The starting design was a 90-residue minibinder directed at a DUF4404 domain-containing protein from Planctomycetota.

Target sequence: MKKTILLEKLEQLRAELAASSALDEGSHEQLQSLINDIERAVDAPPSEDEGILSGEVQDLVLKFETEHPQITSALNQVASALANLGI

Starting binder: SRHLQKNLDSIEKNLARLKEMLASGKASPQLIAEQKESLNAFLANNSRKAIAAGDIEMAKEALSLIEEMEKAGIADEELKEVKKEVEAAL

Folding the sequences together gives this model.
């Protein structure tokens, strides 16, 4: 199921976040908040607010792309999984 | 709507960065492939949402971004089909 794939990619992002020693506290909190927001959106009825989350994932790809390739890869996989749900 | 504009702005920024990564030759091939995949899918979804909403201005912006991705060699086959859908709606 496509929701199962998204949840898998979120767990991979969570694992990369836990393994990262170089992230500042603000970035760590930002990624944790995103993961929580996406998990809540998966469990909620479809809404237009889902498009905001997809955009936030893409903005974070830009933020982490230069110095955090493993986090960026996990974010891109979350972005693709969201897109497969029509988000 | 407000999130459509924000998402298309985000696509524009990500496309510009992806072009820089391709031109530099320094980014890993796997990261480039993943960003291509996610960006193509994100633009396809937002283009279809613009059409469904009847938002002509966002549909025009989406078309411009699709054309930029085609020129850069980044557009996948699904995005090329979405382009036809956008053109038909305009």
């Amino acid at each position: 199921m496509k929701k199962t794939i998204l949840l898998e990619k979120l767990e991979q992002l969570r694992a990369e976040l836990a393994a990262s020693s170089a992230l500042d506290e603000g970035s760590h909190e930002q990624l944790q908040s995103l993961i929580n927001d996406i998990e809540r959106a998966v469990d909620a009825p479809p809404s237009e607010d889902e498009g905001i989350l997809s955009g936030e994932v893409q903005d974070l790809v830009l933020k982490f792309e230069t110095e955090h390739p493993q986090i960026t890869s996990a974010l891109n996989q979350v972005a693709s999984a969201l897109a497969n749900l029509g988000i | 709507s407000r999130h459509l504009q924000k998402n298309l702005d985000s696509i524009e920024k990500n496309l510009a960065r992806l072009k820089e990564m391709l031109a530099s030759g320094k980014a890993s091939p796997q990261l480039i492939a993943e960003q291509k995949e996610s960006l193509n899918a994100f633009l396809a979804n937002n283009s279809r949402k613009a059409i469904a909403a009847g938002d002509i201005e966002m549909a025009k912006e989406a078309l411009s971004l699709i054309e930029e991705m085609e020129k850069a060699g980044i557009a996948d086959e699904e995005l090329k089909e979405v382009k036809k859908e956008v053109e038909a709606a305009l």

Every structure and binding outcome described here came from computational prediction, not from measurement.

The binder laid its first two helices against a mostly helical surface. Helix 1 ran from His3, near target Glu48 and Gly51, past a hydrogen bond between Ser10 and target Asp59, to a salt bridge between Arg17 and target Glu65. Helix 2 ran back the other way: Leu31 rested on target Thr72, Glu34 and Ser38 met target Ser73 and Asn76, and Phe42 covered target Ser54, Gly55 and Gln58. Beyond them, Asn45 and Lys49 bonded to the backbone around the target's terminal loop.

Each step mutated the best design so far, called the reference, and was compared with it.

## Step 1: H3R/R17Q

The binder with H3R/R17Q was expected to bind less avidly than the reference. Position 3 left target Glu48 and Gly51 for Ile52. The binder's Gln17 still lay against target Leu62 and Glu65 but, being neutral, could not keep the salt bridge. That loss was a plausible cause, although the two mutations were not separated. Neither was kept.

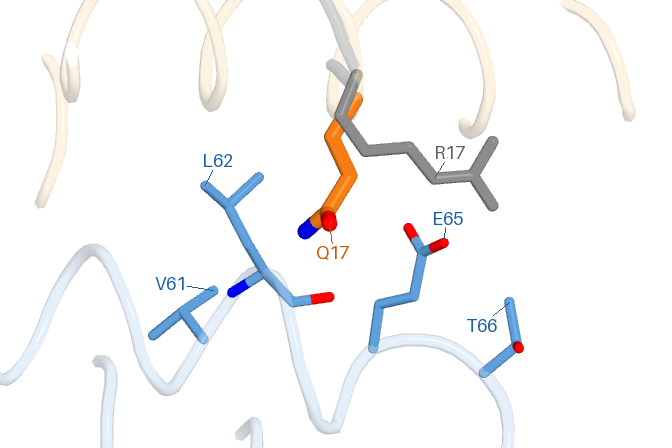
R17Q near target Leu62 and Glu65, with the old side chain gray, the new one orange and target residues blue. Dashes in these pictures mark polar contacts in a single prediction; some don't hold up in repeat predictions, and the text doesn't count them.

## Step 2: R2V/S38H

With R2V/S38H included, the binder was predicted to underperform the reference badly, and the pair was dropped. The model could no longer place the binder reliably. Its Arg2 had made no lasting contact, whereas Ser38 had hydrogen-bonded to target Asn76, so crowding by the histidine ring was the likelier, though unproven, explanation.

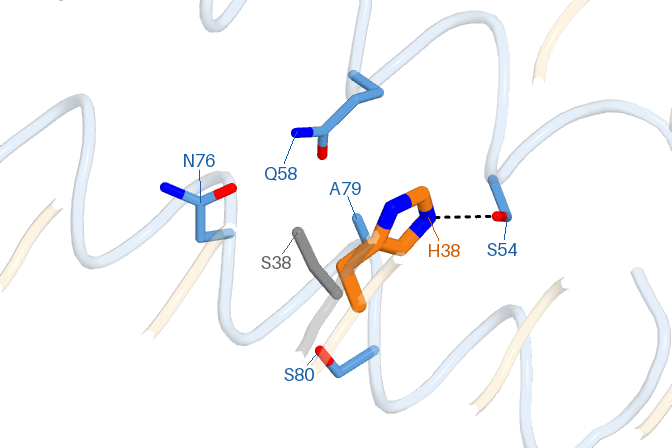
S38H near target Gln58, Asn76 and Ser80.

## Step 3: A52R

The model suggested that A52R left recognition of the target essentially unchanged. Neither alanine nor arginine at this helix 2 position engaged the target consistently, and the loss of peripheral contacts at binder Met21 and Asn45 made little apparent difference. The starting design remained the reference.

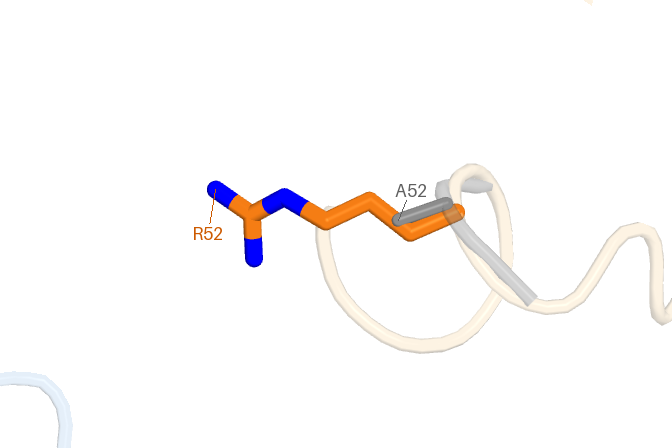
A52R, with no target residue close enough to draw.

## Step 4: K13L

When introduced into helix 1, K13L was predicted to impair binding, and it was discarded. The binder's Lys13 had lain against target Leu62, which the shorter leucine only grazed. Binder Asn45 also slipped from the terminal loop. Reach, and perhaps positive charge, seemed more useful here than hydrophobicity.

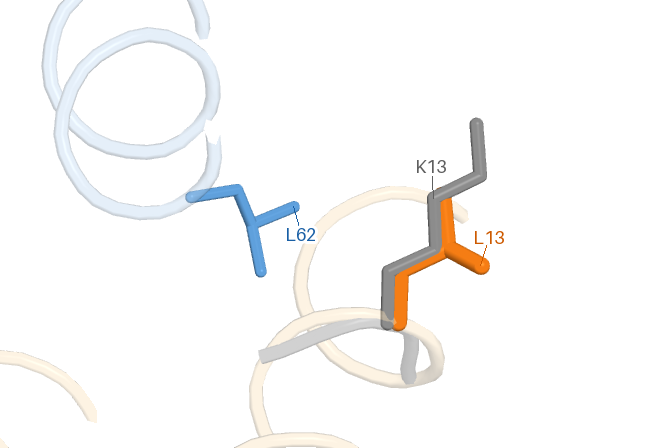
K13L beside target Leu62.

## Step 5: H3Y/K13R

The binder with H3Y/K13R was expected to bind more avidly and became the reference. Its Tyr3 lay on target Gly51, where the absence of a side chain leaves room for a flat ring. Its Arg13 exchanged lysine's contact with target Leu62 for a salt bridge to Asp59, a good use of the long guanidinium-tipped side chain. Either mutation, or both, could have supplied the gain.

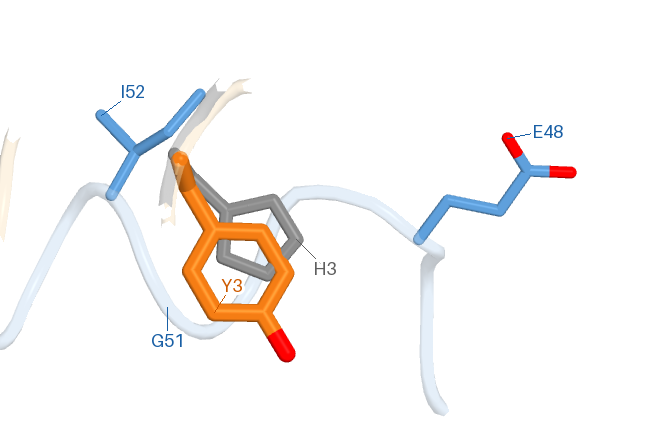
H3Y near target Glu48, Gly51 and Ile52.

## Step 6: S38N

With S38N in place, the binder was predicted to track the reference closely, so serine stayed. The binder's Ser38 had hydrogen-bonded to target Gln58 and Asn76. Asparagine gave up Gln58, bonded to the side chain and backbone of Asn76, and touched Ser80. With binder Asn14, Met21 and Leu31 also losing contacts, the exchange looked roughly even.

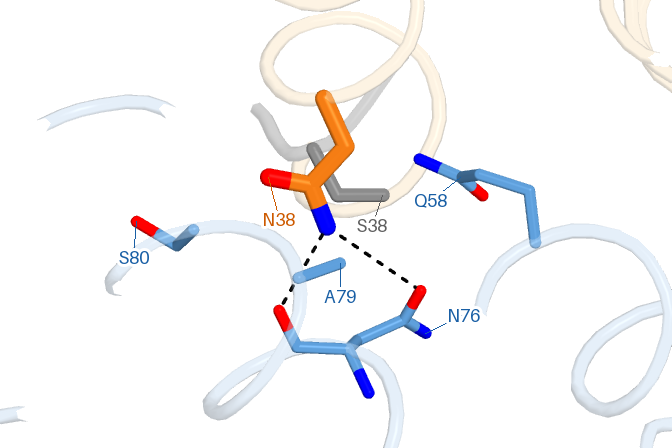
S38N among target Gln58, Asn76 and Ser80.

## Step 7: N14F

The model suggested that N14F severely hindered recognition, and it was not kept. The new helix 1 ring lay against target Gln58, Val61 and Leu62, but could not reproduce asparagine's hydrogen bond to the Gln58 backbone. In this design, added hydrophobic contact apparently did not repay the lost bond or the extra bulk.

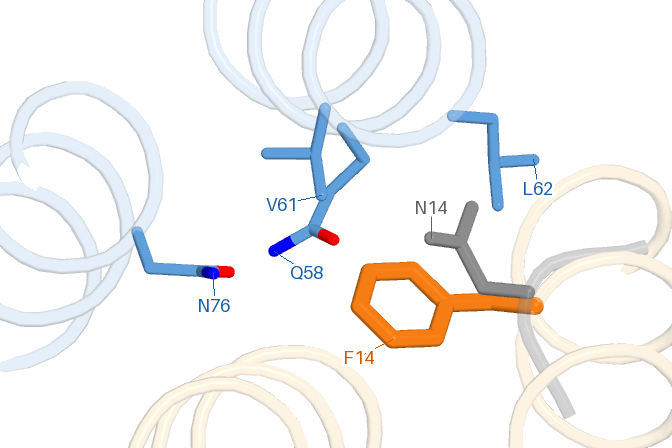
N14F against target Gln58, Val61 and Leu62.

## Step 8: Y3F/S10L

Introducing Y3F/S10L was predicted to weaken binding, and the reference stood. The binder's Phe3 still covered target Gly51 and also touched Glu48. Its Leu10 pressed against target Gly55 and Asp59 in place of serine's hydrogen bond, while binder Arg13 lost its salt bridge to Asp59. Leucine may have obstructed that charge pair, though the missing tyrosine hydroxyl could also have mattered.

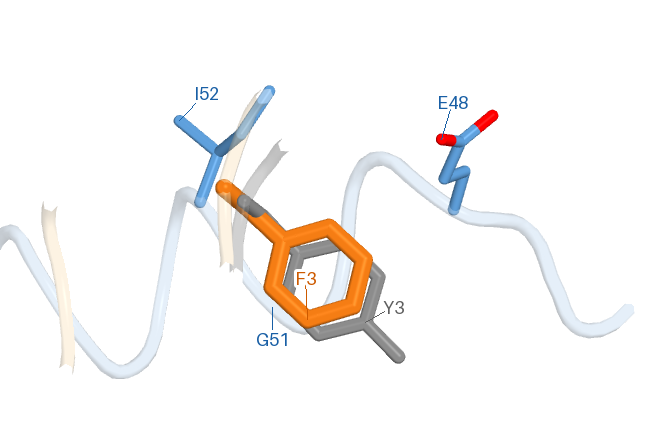
Y3F near target Glu48, Gly51 and Ile52.

## Step 9: M21I/L39A

The binder with M21I/L39A was expected to bind less avidly, and both mutations were dropped. Its Ile21 hardly reached target Glu65, which the longer methionine had touched, and its Ala39 lost leucine's faint contact with target Gln58. These small changes explained the result poorly; altered packing within the binder was another possibility.

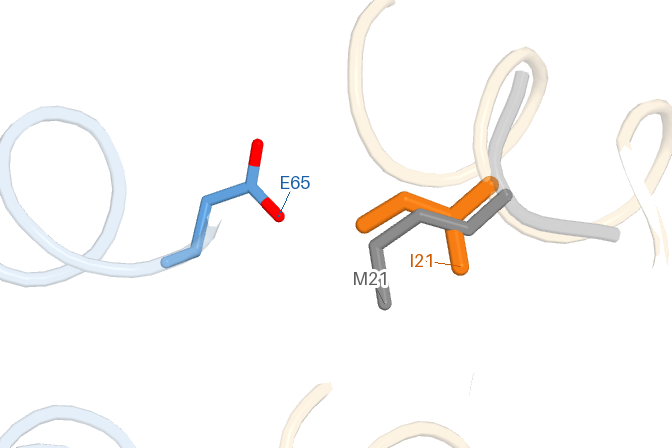
M21I beside target Glu65.

## Step 10: S38Y/N45W

Carrying S38Y/N45W, the binder was predicted to fall far short of the reference, which was retained. No dependable binding geometry emerged. Large aromatics had replaced binder Ser38, bonded to target Gln58 and Asn76, and binder Asn45, bonded to the backbone of target Ala83 and Ile87. Either ring might have been too bulky for these close polar contacts.

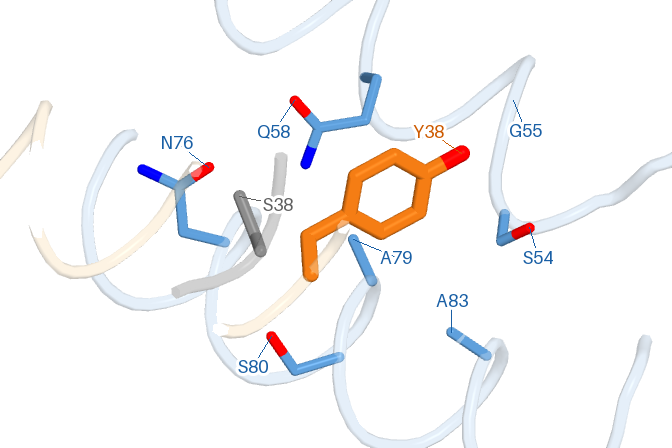
S38Y near target Gln58, Asn76, Ala79 and Ser80.

## Step 11: L31R

The model suggested that L31R enhanced recognition, and this design became the reference. Like leucine, the helix 2 arginine rested on target Thr72, but it also formed a salt bridge with target Glu65. Its aliphatic stem could stand in for leucine while its tip reached the acid, which probably outweighed contacts lost at binder Asn14, Met21 and Ser38.

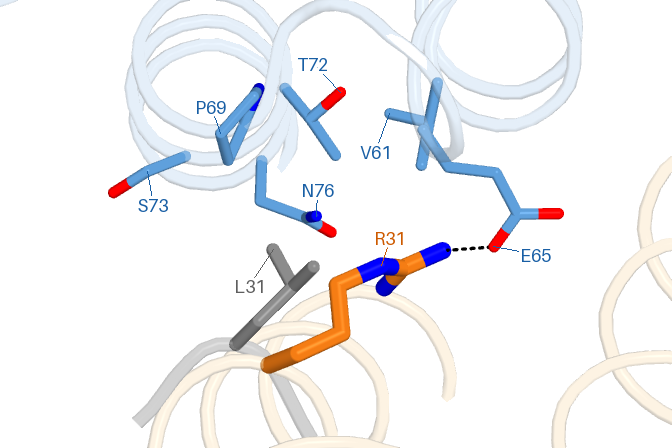
L31R near target Glu65 and Thr72.

## Step 12: S38N

When introduced into the new reference, S38N was predicted to impair binding sharply, and it was rejected. The binder's Asn38 again bonded to target Asn76 at the expense of Gln58. This time binder Arg31 left target Thr72 and binder Glu34 left target Ser73, while helix 1 gained bonds to the target's Gly55 backbone. The binder may have shifted, loosening the start of helix 2; a mutation tolerated in step 6 was costly in this setting.

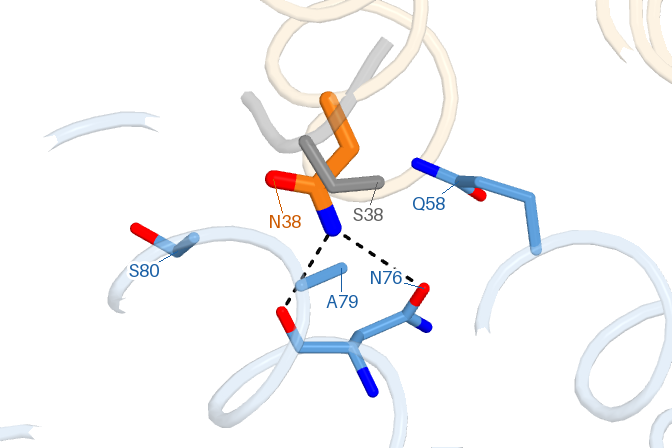
S38N among target Gln58, Asn76, Ala79 and Ser80.

## Step 13: A52R

The binder with A52R was expected to bind about as avidly as the reference. As before, binder position 52 made no stable contact with either side chain. Positive charge seemed to need a partner within reach to be useful, and alanine stayed.

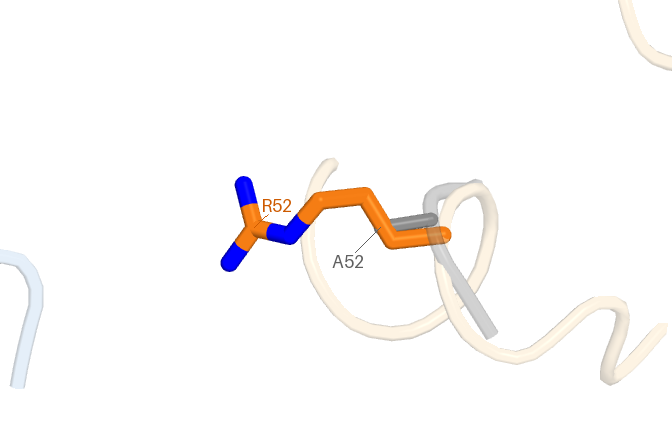
A52R, with no target residue near enough to show.

## Step 14: E34Q/N45K

With E34Q/N45K included, the binder was predicted to perform far worse, and the pair was discarded. The model found no trustworthy docking arrangement. The binder's Glu34 had hydrogen-bonded to target Ser73, and its Asn45 to the target's Ile87 backbone. Glutamine is a weaker acceptor than glutamate, and lysine is longer than asparagine and charged, so either change could have been responsible.

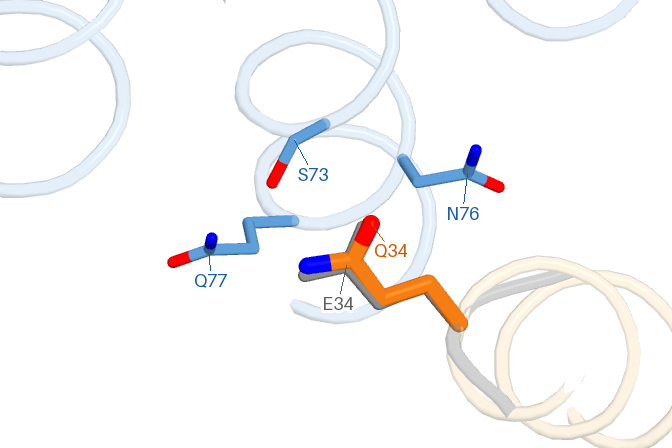
E34Q near target Ser73, Asn76 and Gln77, with the variant laid onto the earlier design's pose.

## Step 15: S10A/F42N

The model suggested that S10A/F42N improved recognition, and both mutations entered the reference. The binder's Ala10 gave up the hydrogen bond to target Asp59 and settled against Gly55. Its Asn42 stopped covering target Ser54 and Gly55, stayed against Gln58 and bonded to the Ala79 backbone.

Binder Asn7 gained hydrogen bonds to target Ser54 and the Gly55 backbone, and binder Tyr3 reached target Ile52, although binder Ser38 let go of target Gln58. Smaller side chains may have let the helices seat more closely, but neither mutation was tested alone.

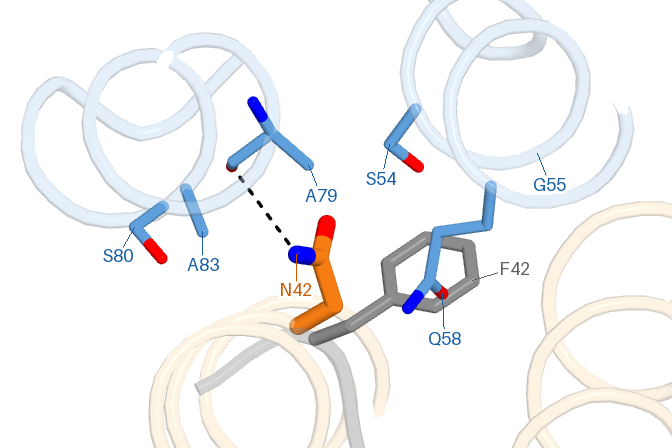
F42N among target Ser54, Gly55, Gln58 and Ala79.

## Step 16: N14F/S38N

Introducing N14F/S38N was predicted to have little effect on binding, so the reference stood. The binder's Phe14 again traded a backbone hydrogen bond for contact with target Val61. Its Asn38 bonded to target Gln58 as well as Asn76, and binder Asn42 and Asn46 bonded to target Ser54, while binder Arg31 lost its salt bridge. The heavy penalty of step 7 did not recur, perhaps because the remodelled interface accommodated the ring.

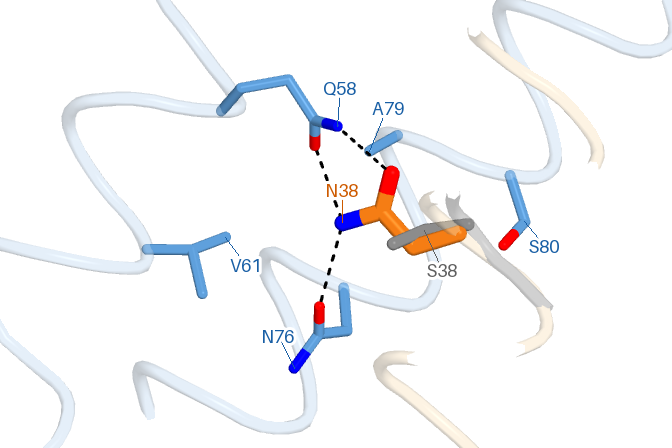
S38N near target Gln58, Val61, Asn76 and Ser80.

## Step 17: Q35F

The binder with Q35F was expected to bind about as well as the reference, and glutamine stayed. The binder's Gln35 had only brushed target Val61, Leu62 and Asn76, whereas phenylalanine made firm hydrophobic contact with Val61. Any benefit was possibly offset as binder Glu34 and Ser38 lost hold of target Asn76 and binder Arg31 left target Thr72.

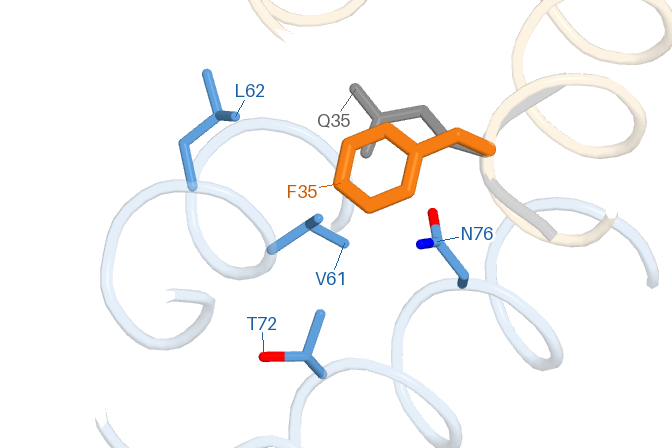
Q35F near target Val61, Leu62, Thr72 and Asn76.

## Step 18: S38N

With S38N alone, the binder was predicted to match the reference, and the mutation was not adopted. The binder's Asn38 preserved serine's bonds to target Asn76 and Ser80 and added one to Gln58. Target Ser54 switched partners from binder Asn7 to Asn42 and Asn46, suggesting a rearrangement without net gain. This also implied that N14F had cost little in step 16.

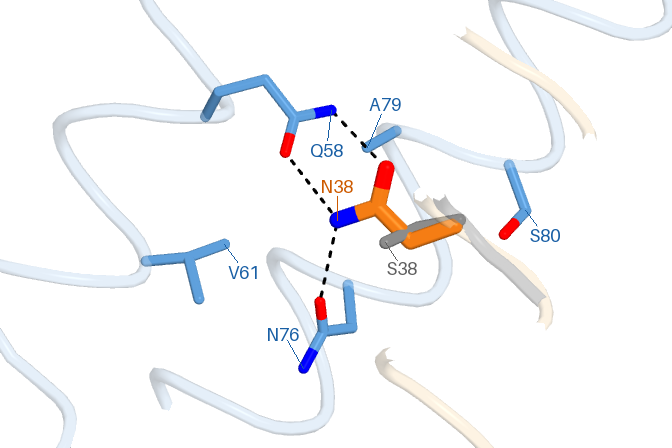
S38N near target Gln58, Asn76, Ala79 and Ser80.

## The final design

The best design came from step 15 and carried H3Y/S10A/K13R/L31R/F42N. It was predicted to bind far better than the start, with a confidently modelled interface.

Final binder: SRYLQKNLDAIERNLARLKEMLASGKASPQRIAEQKESLNANLANNSRKAIAAGDIEMAKEALSLIEEMEKAGIADEELKEVKKEVEAAL

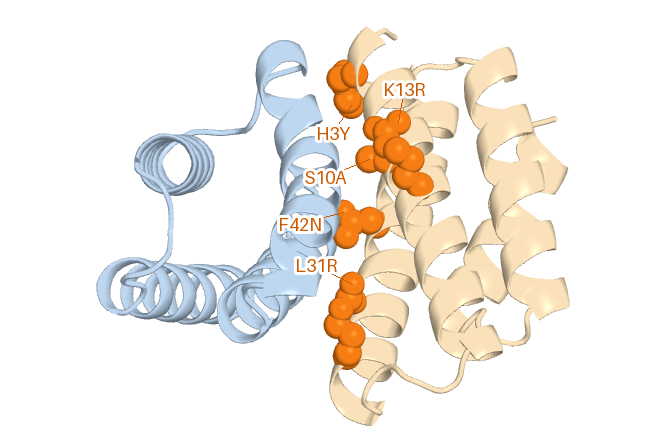
The whole final complex, with the target pale blue, the binder pale orange and side chains that differ from the start as orange spheres.

## What this target wanted

The predictions favored long, positive side chains facing the target's acids: binder Arg13 at target Asp59, and binder Arg17 and Arg31 at target Glu65. Of the retained mutations, only L31R was shown to help by itself. Near the target's glycines, they favored a flat ring at binder position 3, over Gly51, and a small residue at position 10, against Gly55.

The rest of the modelled interface was largely polar. Binder Asn7, Asn14, Asn42 and Asn45 used compact amides to bond to the target backbone, with Lys49 reaching the terminal loop. Binder Glu34 and Ser38 held target Ser73 and Asn76.

The predictions disfavored leucine at binder position 13 and, with the caveat that these changes came in pairs, leucine at 10, loss of charge at 17 or 34, rings at 38, and tryptophan or lysine at 45. Phenylalanine at 14 and asparagine at 38 were neutral at best and very costly in some backgrounds, while phenylalanine at 35 and arginine at 52 added nothing. Overall, the model favored reachable charge pairs and snug polar contacts over added hydrophobic bulk.